# Nanobody substitutions against an EthD domain-containing protein

The starting design is a nanobody (VHH) that lies against helices and adjoining loops of an EthD domain-containing protein from Sphingomonadaceae, using its framework as well as all three CDRs. All structures and effects on binding described here come from computation, not experiment.

Target sequence: MKLLCLLKRKAGMTAQEFRDYYEANHVPLVTRLLPFFTAYERNYRNPEHEFAPAHVGNQFTGPDFDVVTEISFASAEDYRRMLAALEDPAIGEPIRRDEENFLDRDSLALYMVDTISSPGAITPS

Starting nanobody: DVQLQESGGGLVQAGGSLRLSCAASGSVFSDGAAGWWRQAPGKEREFVARIFRGKTKVLADSVKGRFTISIDSAENTLALQMNRLKPEDTAVYYCFAIDERVYWGQGTQVTVSS

Predicted structure:
Amino acid sequence: MKLLCLLKRKAGMTAQEFRDYYEANHVPLVTRLLPFFTAYERNYRNPEHEFAPAHVGNQFTGPDFDVVTEISFASAEDYRRMLAALEDPAIGEPIRRDEENFLDRDSLALYMVDTISSPGAITPS
Amino acid sequence: DVQLQESGGGLVQAGGSLRLSCAASGSVFSDGAAGWWRQAPGKEREFVARIFRGKTKVLADSVKGRFTISIDSAENTLALQMNRLKPEDTAVYYCFAIDERVYWGQGTQVTVSS
Repeated sequence: MKLLCLLKRKAGMTAQEFRDYYEANHVPLVTRLLPFFTAYERNYRNPEHEFAPAHVGNQFTGPDFDVVTEISFASAEDYRRMLAALEDPAIGEPIRRDEENFLDRDSLALYMVDTISSPGAITPS
Repeated sequence: DVQLQESGGGLVQAGGSLRLSCAASGSVFSDGAAGWWRQAPGKEREFVARIFRGKTKVLADSVKGRFTISIDSAENTLALQMNRLKPEDTAVYYCFAIDERVYWGQGTQVTVSS
């Protein structure tokens, strides 16, 4: 089970400052306080490789976000434990305060998704 | 509802050791997350250590190498072994467990004299 978080940087930050802060400060904080996930992945936009497929034209102008964070859980129970932890002010308030240092919290978007995968034509070695 | 009870606090000289224990009235340590926070006078609560599903451990940088967290499944207890204690470790230590909600103990005082 996977949660997608579409995040936008706080006004006045560069994309590099946002990434540096998130990786150095918020990621260790979240990992320390919320142990319930099997994966915690940040997917930053890579504008140097944003070449749209010819059949769709330029589609890299869509929703305004800086990173898609993916959080994976082994079960719905572990996700509920994370939610319960966040409701406790001792755990949730440090995380909320740190978000104010680098996120535009008004633009947060959360989606719970089902992940369905197909095997690739190329096997990495 | 689960109740948590800390024990093992007290007064110790700098460089000494203490072992804190946390007993639970229900089974919360083996499947969930459990650990310790502390609060020094005039400061906010600070994370000390946690263990997830009896195995995955994280300790705060300030205590890493000095403190050890463990679970005794047979006794249904969480332990914090505190070695090489410093005056800055003086605080009320709170046991916590996270399952369907966060459970907190009432705290045990640890005082480290110089």

Residues are numbered sequentially along each chain, not by an antibody scheme. Binder Ala33 and Phe52 meet target Pro35 and Phe36, while framework Trp37, Phe47 and Trp104 together cover target Arg32, Leu33, Asp88, Ala90 and Ile91. Salt bridges join binder Asp31 and Asp99 to target Arg81, binder Arg53 to target Asp78, and binder Glu44 to target Arg97.

Each mutant is built from and compared with the reference, the best design so far, which is initially the starting design. All substitutions are in the binder.

## p.Asp99Gly

Asp99 in CDR3 pairs with target Arg81 but also lies near the like charge of target Glu77. With glycine here, the mutant ranks lower and cannot be placed reliably. Losing the salt bridge and loosening the loop may outweigh any relief from repulsion.

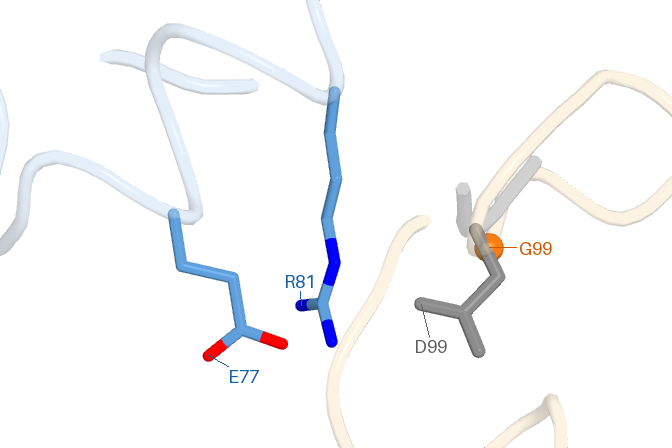
p.Asp99Gly beside target Glu77 and Arg81, with the old residue gray, the new one orange and the target residues blue. These views use one predicted model apiece and draw its polar contacts as dashes; the text follows the consensus of the predictions, so the two can differ.

## p.Gly32Tyr/p.Val58Leu

Gly32 in CDR1 grazes target Arg81, and Val58 in CDR2 rests against target Arg32. Enlarging both is predicted to be harmful. The binding arrangement becomes uncertain; tyrosine may crowd a site suited to glycine, but neither substitution is isolated.

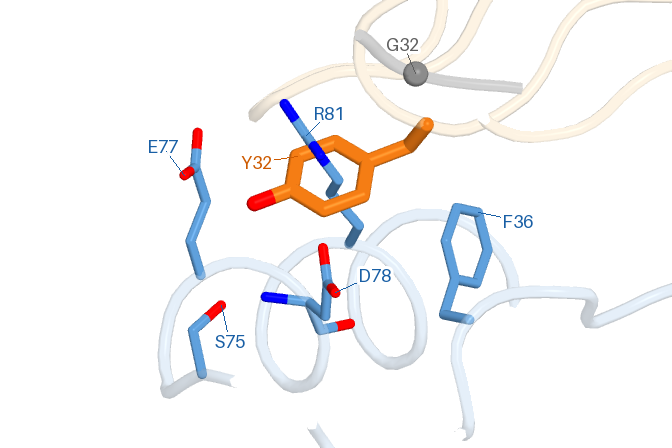
p.Gly32Tyr overlaid on the reference pose, near target Phe36, Glu77, Asp78 and Arg81.

## p.Phe52Tyr/p.Glu100Met

Phe52 in CDR2 covers target Pro35 and Phe36, whereas Glu100 in CDR3 only just reaches target Ala84. The modelled interface deteriorates with this pair, leaving no dependable geometry. The added hydroxyl might be awkward to bury, though the change in CDR3 could also be responsible.

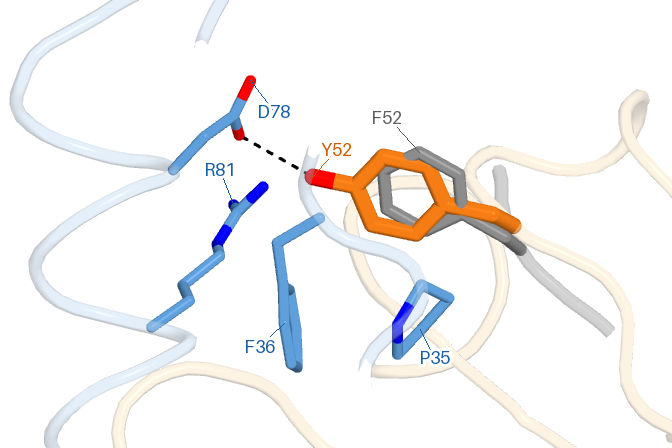
p.Phe52Tyr with target Pro35, Phe36, Asp78 and Arg81.

## p.Asp31Trp/p.Ile98Val

Asp31 in CDR1 sits near target Glu77 and holds target Arg81 through a salt bridge and a backbone hydrogen bond. Ile98 in CDR3 contacts target Phe36 and Ala85. Together, the substitutions are expected to reduce affinity. The new contacts are uncertain, but exchanging a charge partner for a bulky ring is a plausible cost.

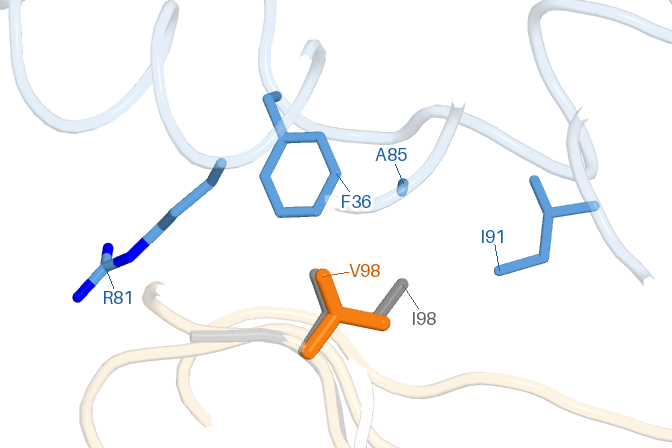
p.Ile98Val superimposed on the reference pose, among target Phe36, Arg81, Ala85 and Ile91.

## p.Phe52Ile

A branched aliphatic chain replaces the binder ring lying against target Pro35 and Phe36. This mutant ranks lower, and its placement is unresolved. Hydrophobicity alone seems insufficient, perhaps because proline and phenylalanine both associate well with an aromatic face.

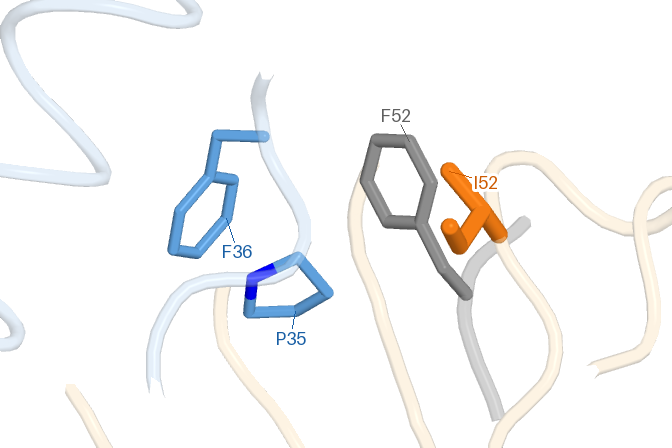
p.Phe52Ile next to target Pro35 and Phe36.

## p.Gly32Asp

Binder Gly32, in marginal contact with target Arg81, gains an acidic side chain. The substitution is predicted to be damaging. No trustworthy arrangement emerges despite the nearby positive charge. As with tyrosine here, there may be too little room, or the loop may need glycine's backbone freedom.

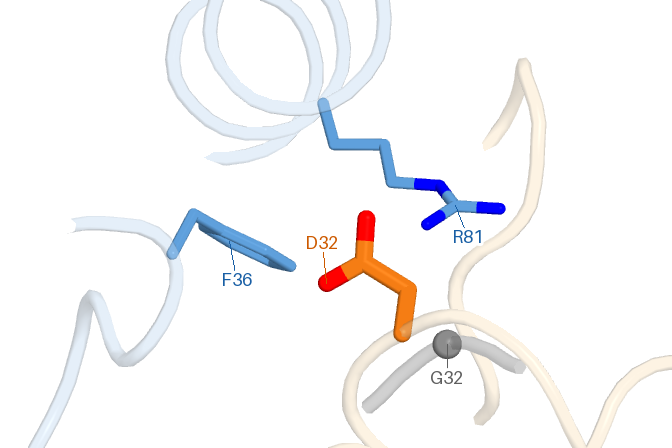
p.Gly32Asp laid onto the reference pose, with target Phe36 and Arg81.

## p.Asp99Ser

Binder Asp99, close to target Glu77 and bridged to target Arg81, becomes a small neutral residue. The modelled interface deteriorates, and the orientation is again unclear. Since serine and glycine both fall short, the missing carboxylate is a likelier explanation than flexibility alone.

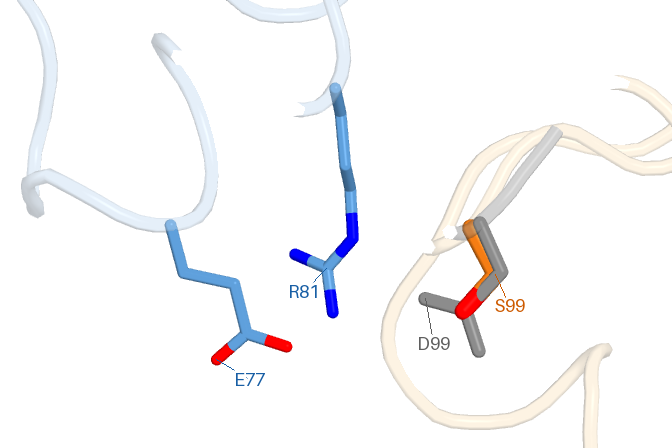
p.Asp99Ser near target Glu77 and Arg81.

## p.Ala33Leu

Ala33 in CDR1 presents a methyl group to target Pro35 and Phe36. The leucine mutant ranks far higher and becomes the reference. Leucine meets the same target residues, and binder Trp104 gains contact with target Ile91. The larger side chain probably fills space that alanine leaves open, burying more of this nonpolar patch.

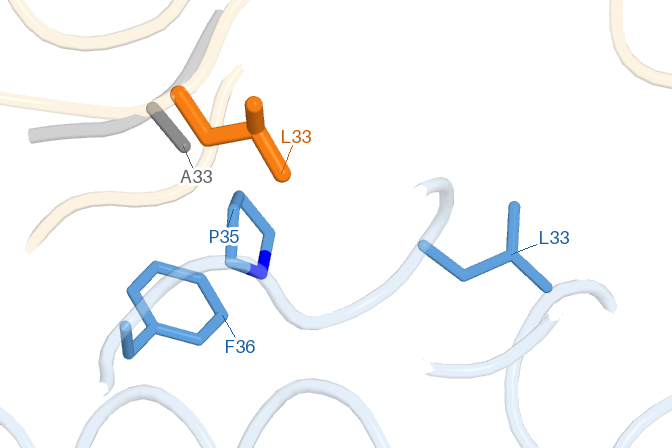
Binder p.Ala33Leu with the target's Leu33, Pro35 and Phe36.

## p.Phe52Trp

Binder Phe52, on the same target Pro35 and Phe36 patch, receives a larger ring system. This is expected to enhance affinity, and it is carried forward with p.Ala33Leu. Tryptophan keeps those partners and extends to target Asp78. Its indole likely preserves the aromatic face that isoleucine lacks while covering more surface.

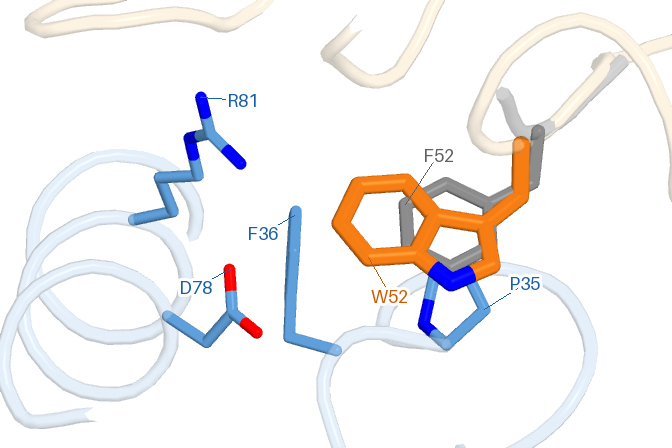
p.Phe52Trp beside target Pro35, Phe36, Asp78 and Arg81.

## p.Asp99Lys/p.Val102Glu

In the reference, binder Asp99 makes a salt bridge and a backbone hydrogen bond with target Arg81, near target Glu77. Val102, also in CDR3, touches target Ala84 and Asp88. The pair is predicted to be very harmful, and no reliable complex results. Either substitution could introduce repulsion: lysine near target Arg81, or glutamate near target Asp88.

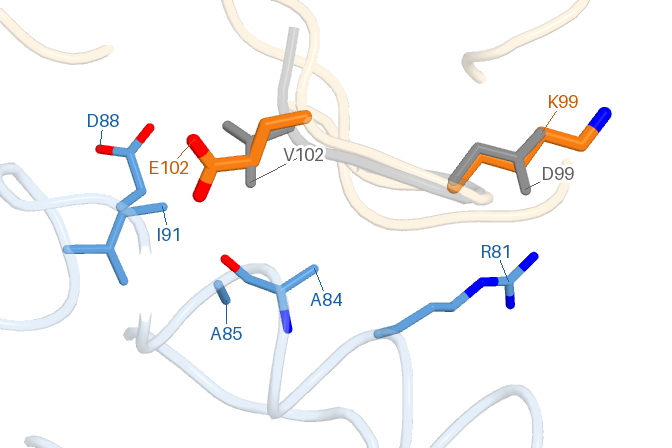
p.Asp99Lys/p.Val102Glu overlaid on the reference pose, with target Arg81, Ala84, Ala85, Asp88 and Ile91.

## p.Arg53Tyr

Arg53 in CDR2 forms a salt bridge with target Asp78, close to the positive charge of target Arg81. With tyrosine, the modelled interface deteriorates sharply. The binder's position becomes doubtful, plausibly because a neutral ring cannot replace the charge pairing.

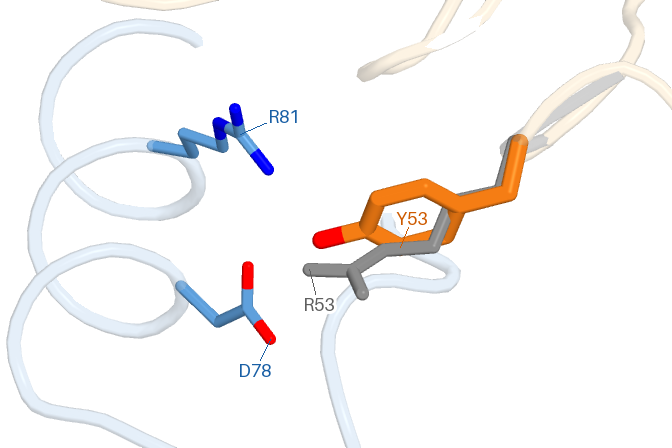
p.Arg53Tyr placed on the reference pose, beside target Asp78 and Arg81.

## p.Val58Tyr/p.Ile98Val

Binder Val58 leans on target Arg32, and binder Ile98 on target Phe36 and Ala85. This combination is predicted to be advantageous, and both substitutions join the reference.

Tyr58 stays against target Arg32, while Val98 keeps target Phe36 and trades Ala85 for Arg81. Contact with target Ile91 passes from binder Trp104 to binder Val102. An aromatic ring can lie favorably along arginine, and the shorter valine may let CDR3 resettle, but their contributions cannot be separated. The earlier result for p.Ile98Val came with a different partner and background.

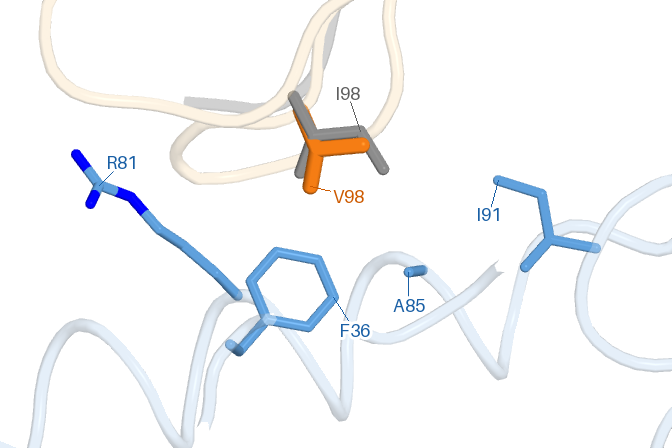
p.Ile98Val among target Phe36, Arg81, Ala85 and Ile91.

## p.Leu33Ala/p.Tyr58Ile

Binder Leu33, against target Pro35 and Phe36, reverts to alanine, while binder Tyr58, against target Arg32, becomes isoleucine. The mutant ranks far lower and has no well-defined placement. Reopening space at position 33 would fit the large effect of p.Ala33Leu alone, although losing the tyrosine ring may contribute.

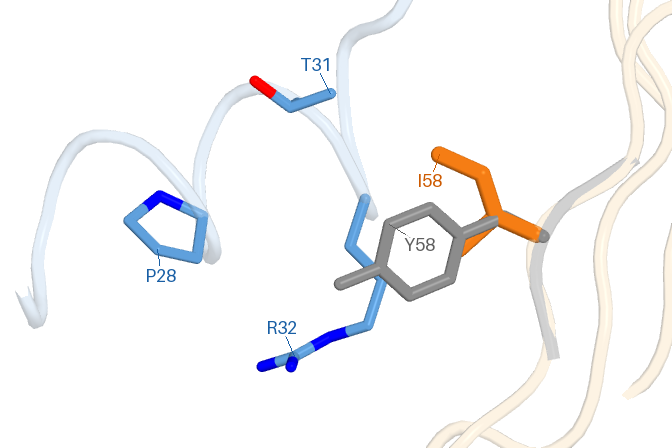
p.Tyr58Ile superimposed on the reference pose, near target Pro28, Thr31 and Arg32.

## p.Arg53Ile

Isoleucine replaces the binder arginine that pairs with target Asp78 beside target Arg81. The substitution is expected to reduce affinity greatly. Its contacts cannot be assigned with confidence, but the parallel with tyrosine suggests that lost charge matters more than the replacement's shape.

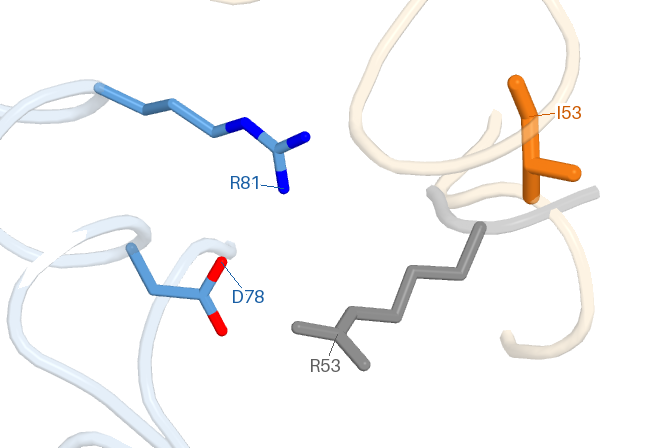
p.Arg53Ile laid onto the reference pose, with target Asp78 and Arg81.

## p.Arg53Lys

Binder Arg53, the partner of target Asp78, now becomes lysine. This is predicted to be tolerated, ranking about level with the reference, which keeps arginine. Lysine retains the salt bridge and remains near target Arg81. Set against tyrosine and isoleucine, it points to a positive charge on a long side chain as the requirement.

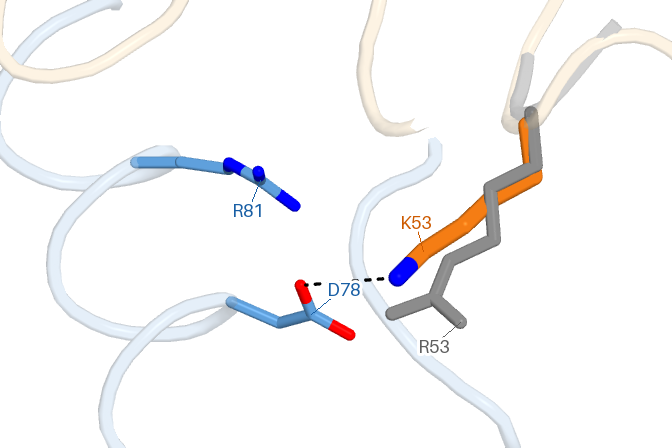
p.Arg53Lys next to target Asp78 and Arg81.

## p.Arg101Met

Arg101 in CDR3 only brushes target Ala84. Methionine is predicted to be harmless but offers no clear gain, so it is not carried forward. It makes similarly faint contact, while binder Phe96 newly meets target Ile91. Position 101 is probably too peripheral to matter much.

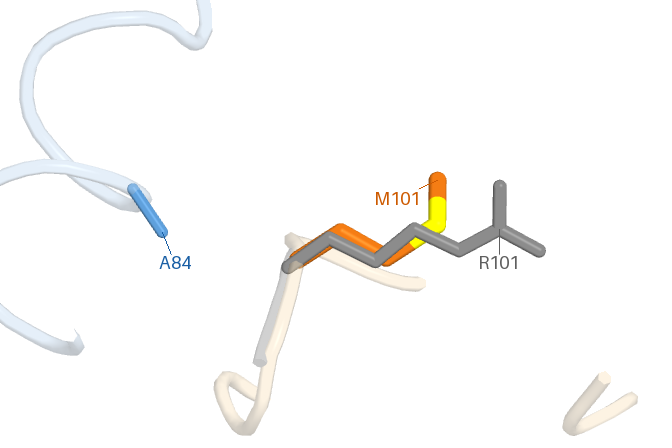
p.Arg101Met near target Ala84.

## p.Arg50Phe/p.Val102Asn

Arg50 in CDR2 hydrogen-bonds to the backbone of target Thr31 and Arg32 and rests on target Pro35. Binder Val102 contacts target Ala85, Asp88 and Ile91. Replacing both is predicted to be severely damaging.

The nanobody adopts a different pose, with Phe50 against target Glu93 and Pro94, and Asn102 scarcely reaching target Asp88 and Ile91. Phenylalanine cannot supply arginine's hydrogen bonds, and asparagine is less suited to nonpolar contact, so either loss could drive the shift.

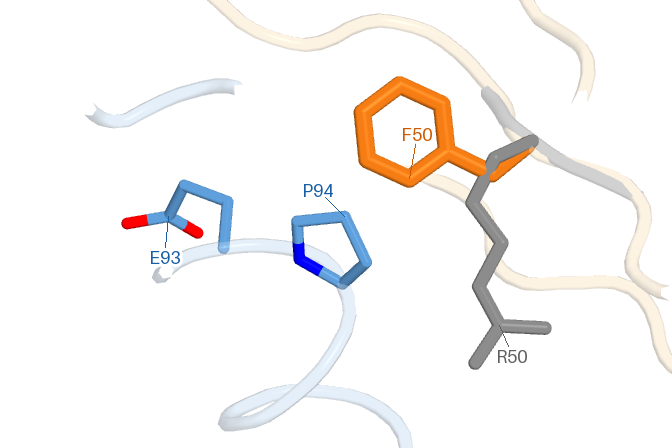
p.Arg50Phe with target Glu93 and Pro94, the reference binder being laid onto the new pose.

## Final design: p.Ala33Leu/p.Phe52Trp/p.Val58Tyr/p.Ile98Val

The best design overall ranks far higher than the start, and its interface is predicted with confidence.

Final nanobody: DVQLQESGGGLVQAGGSLRLSCAASGSVFSDGLAGWWRQAPGKEREFVARIWRGKTKYLADSVKGRFTISIDSAENTLALQMNRLKPEDTAVYYCFAVDERVYWGQGTQVTVSS

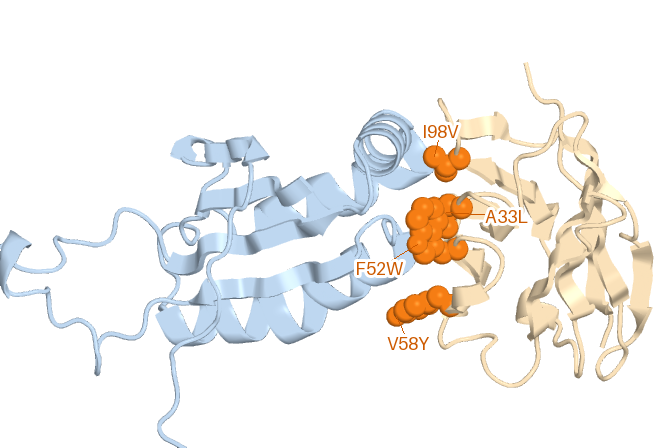
The whole final complex, with the target pale blue, the binder pale orange and side chains that differ from the start as orange spheres.

## What this target wants from a binder

The predictions favor fuller hydrophobic coverage of target Pro35 and Phe36. Leucine at binder position 33 gives the largest isolated gain, followed by tryptophan at 52, which in the final model also hydrogen-bonds to the backbone of target Pro35. Binder Tyr58 against target Arg32 and binder Val98 against target Phe36 are favored as a pair.

Around this patch, the models favor arginine or lysine at binder position 53, facing target Asp78. They also favor keeping binder Gly32 and Asp99, although the latter's salt bridge to target Arg81 is absent from the final model, so that contact may not fully explain the preference. Support for binder Asp31, Arg50 and Val102 rests on double mutants. Framework Trp37, Phe47 and Trp104 supply aromatic contacts, and binder Glu44 pairs with target Arg97, but none of these is varied.

The predictions argue against shrinking binder position 33, removing the aromatic ring at 52, neutralizing 53 or 99, or adding a side chain at 32. Less certainly, they disfavor making 102 polar or giving up the hydrogen bonds from 50 to the target backbone.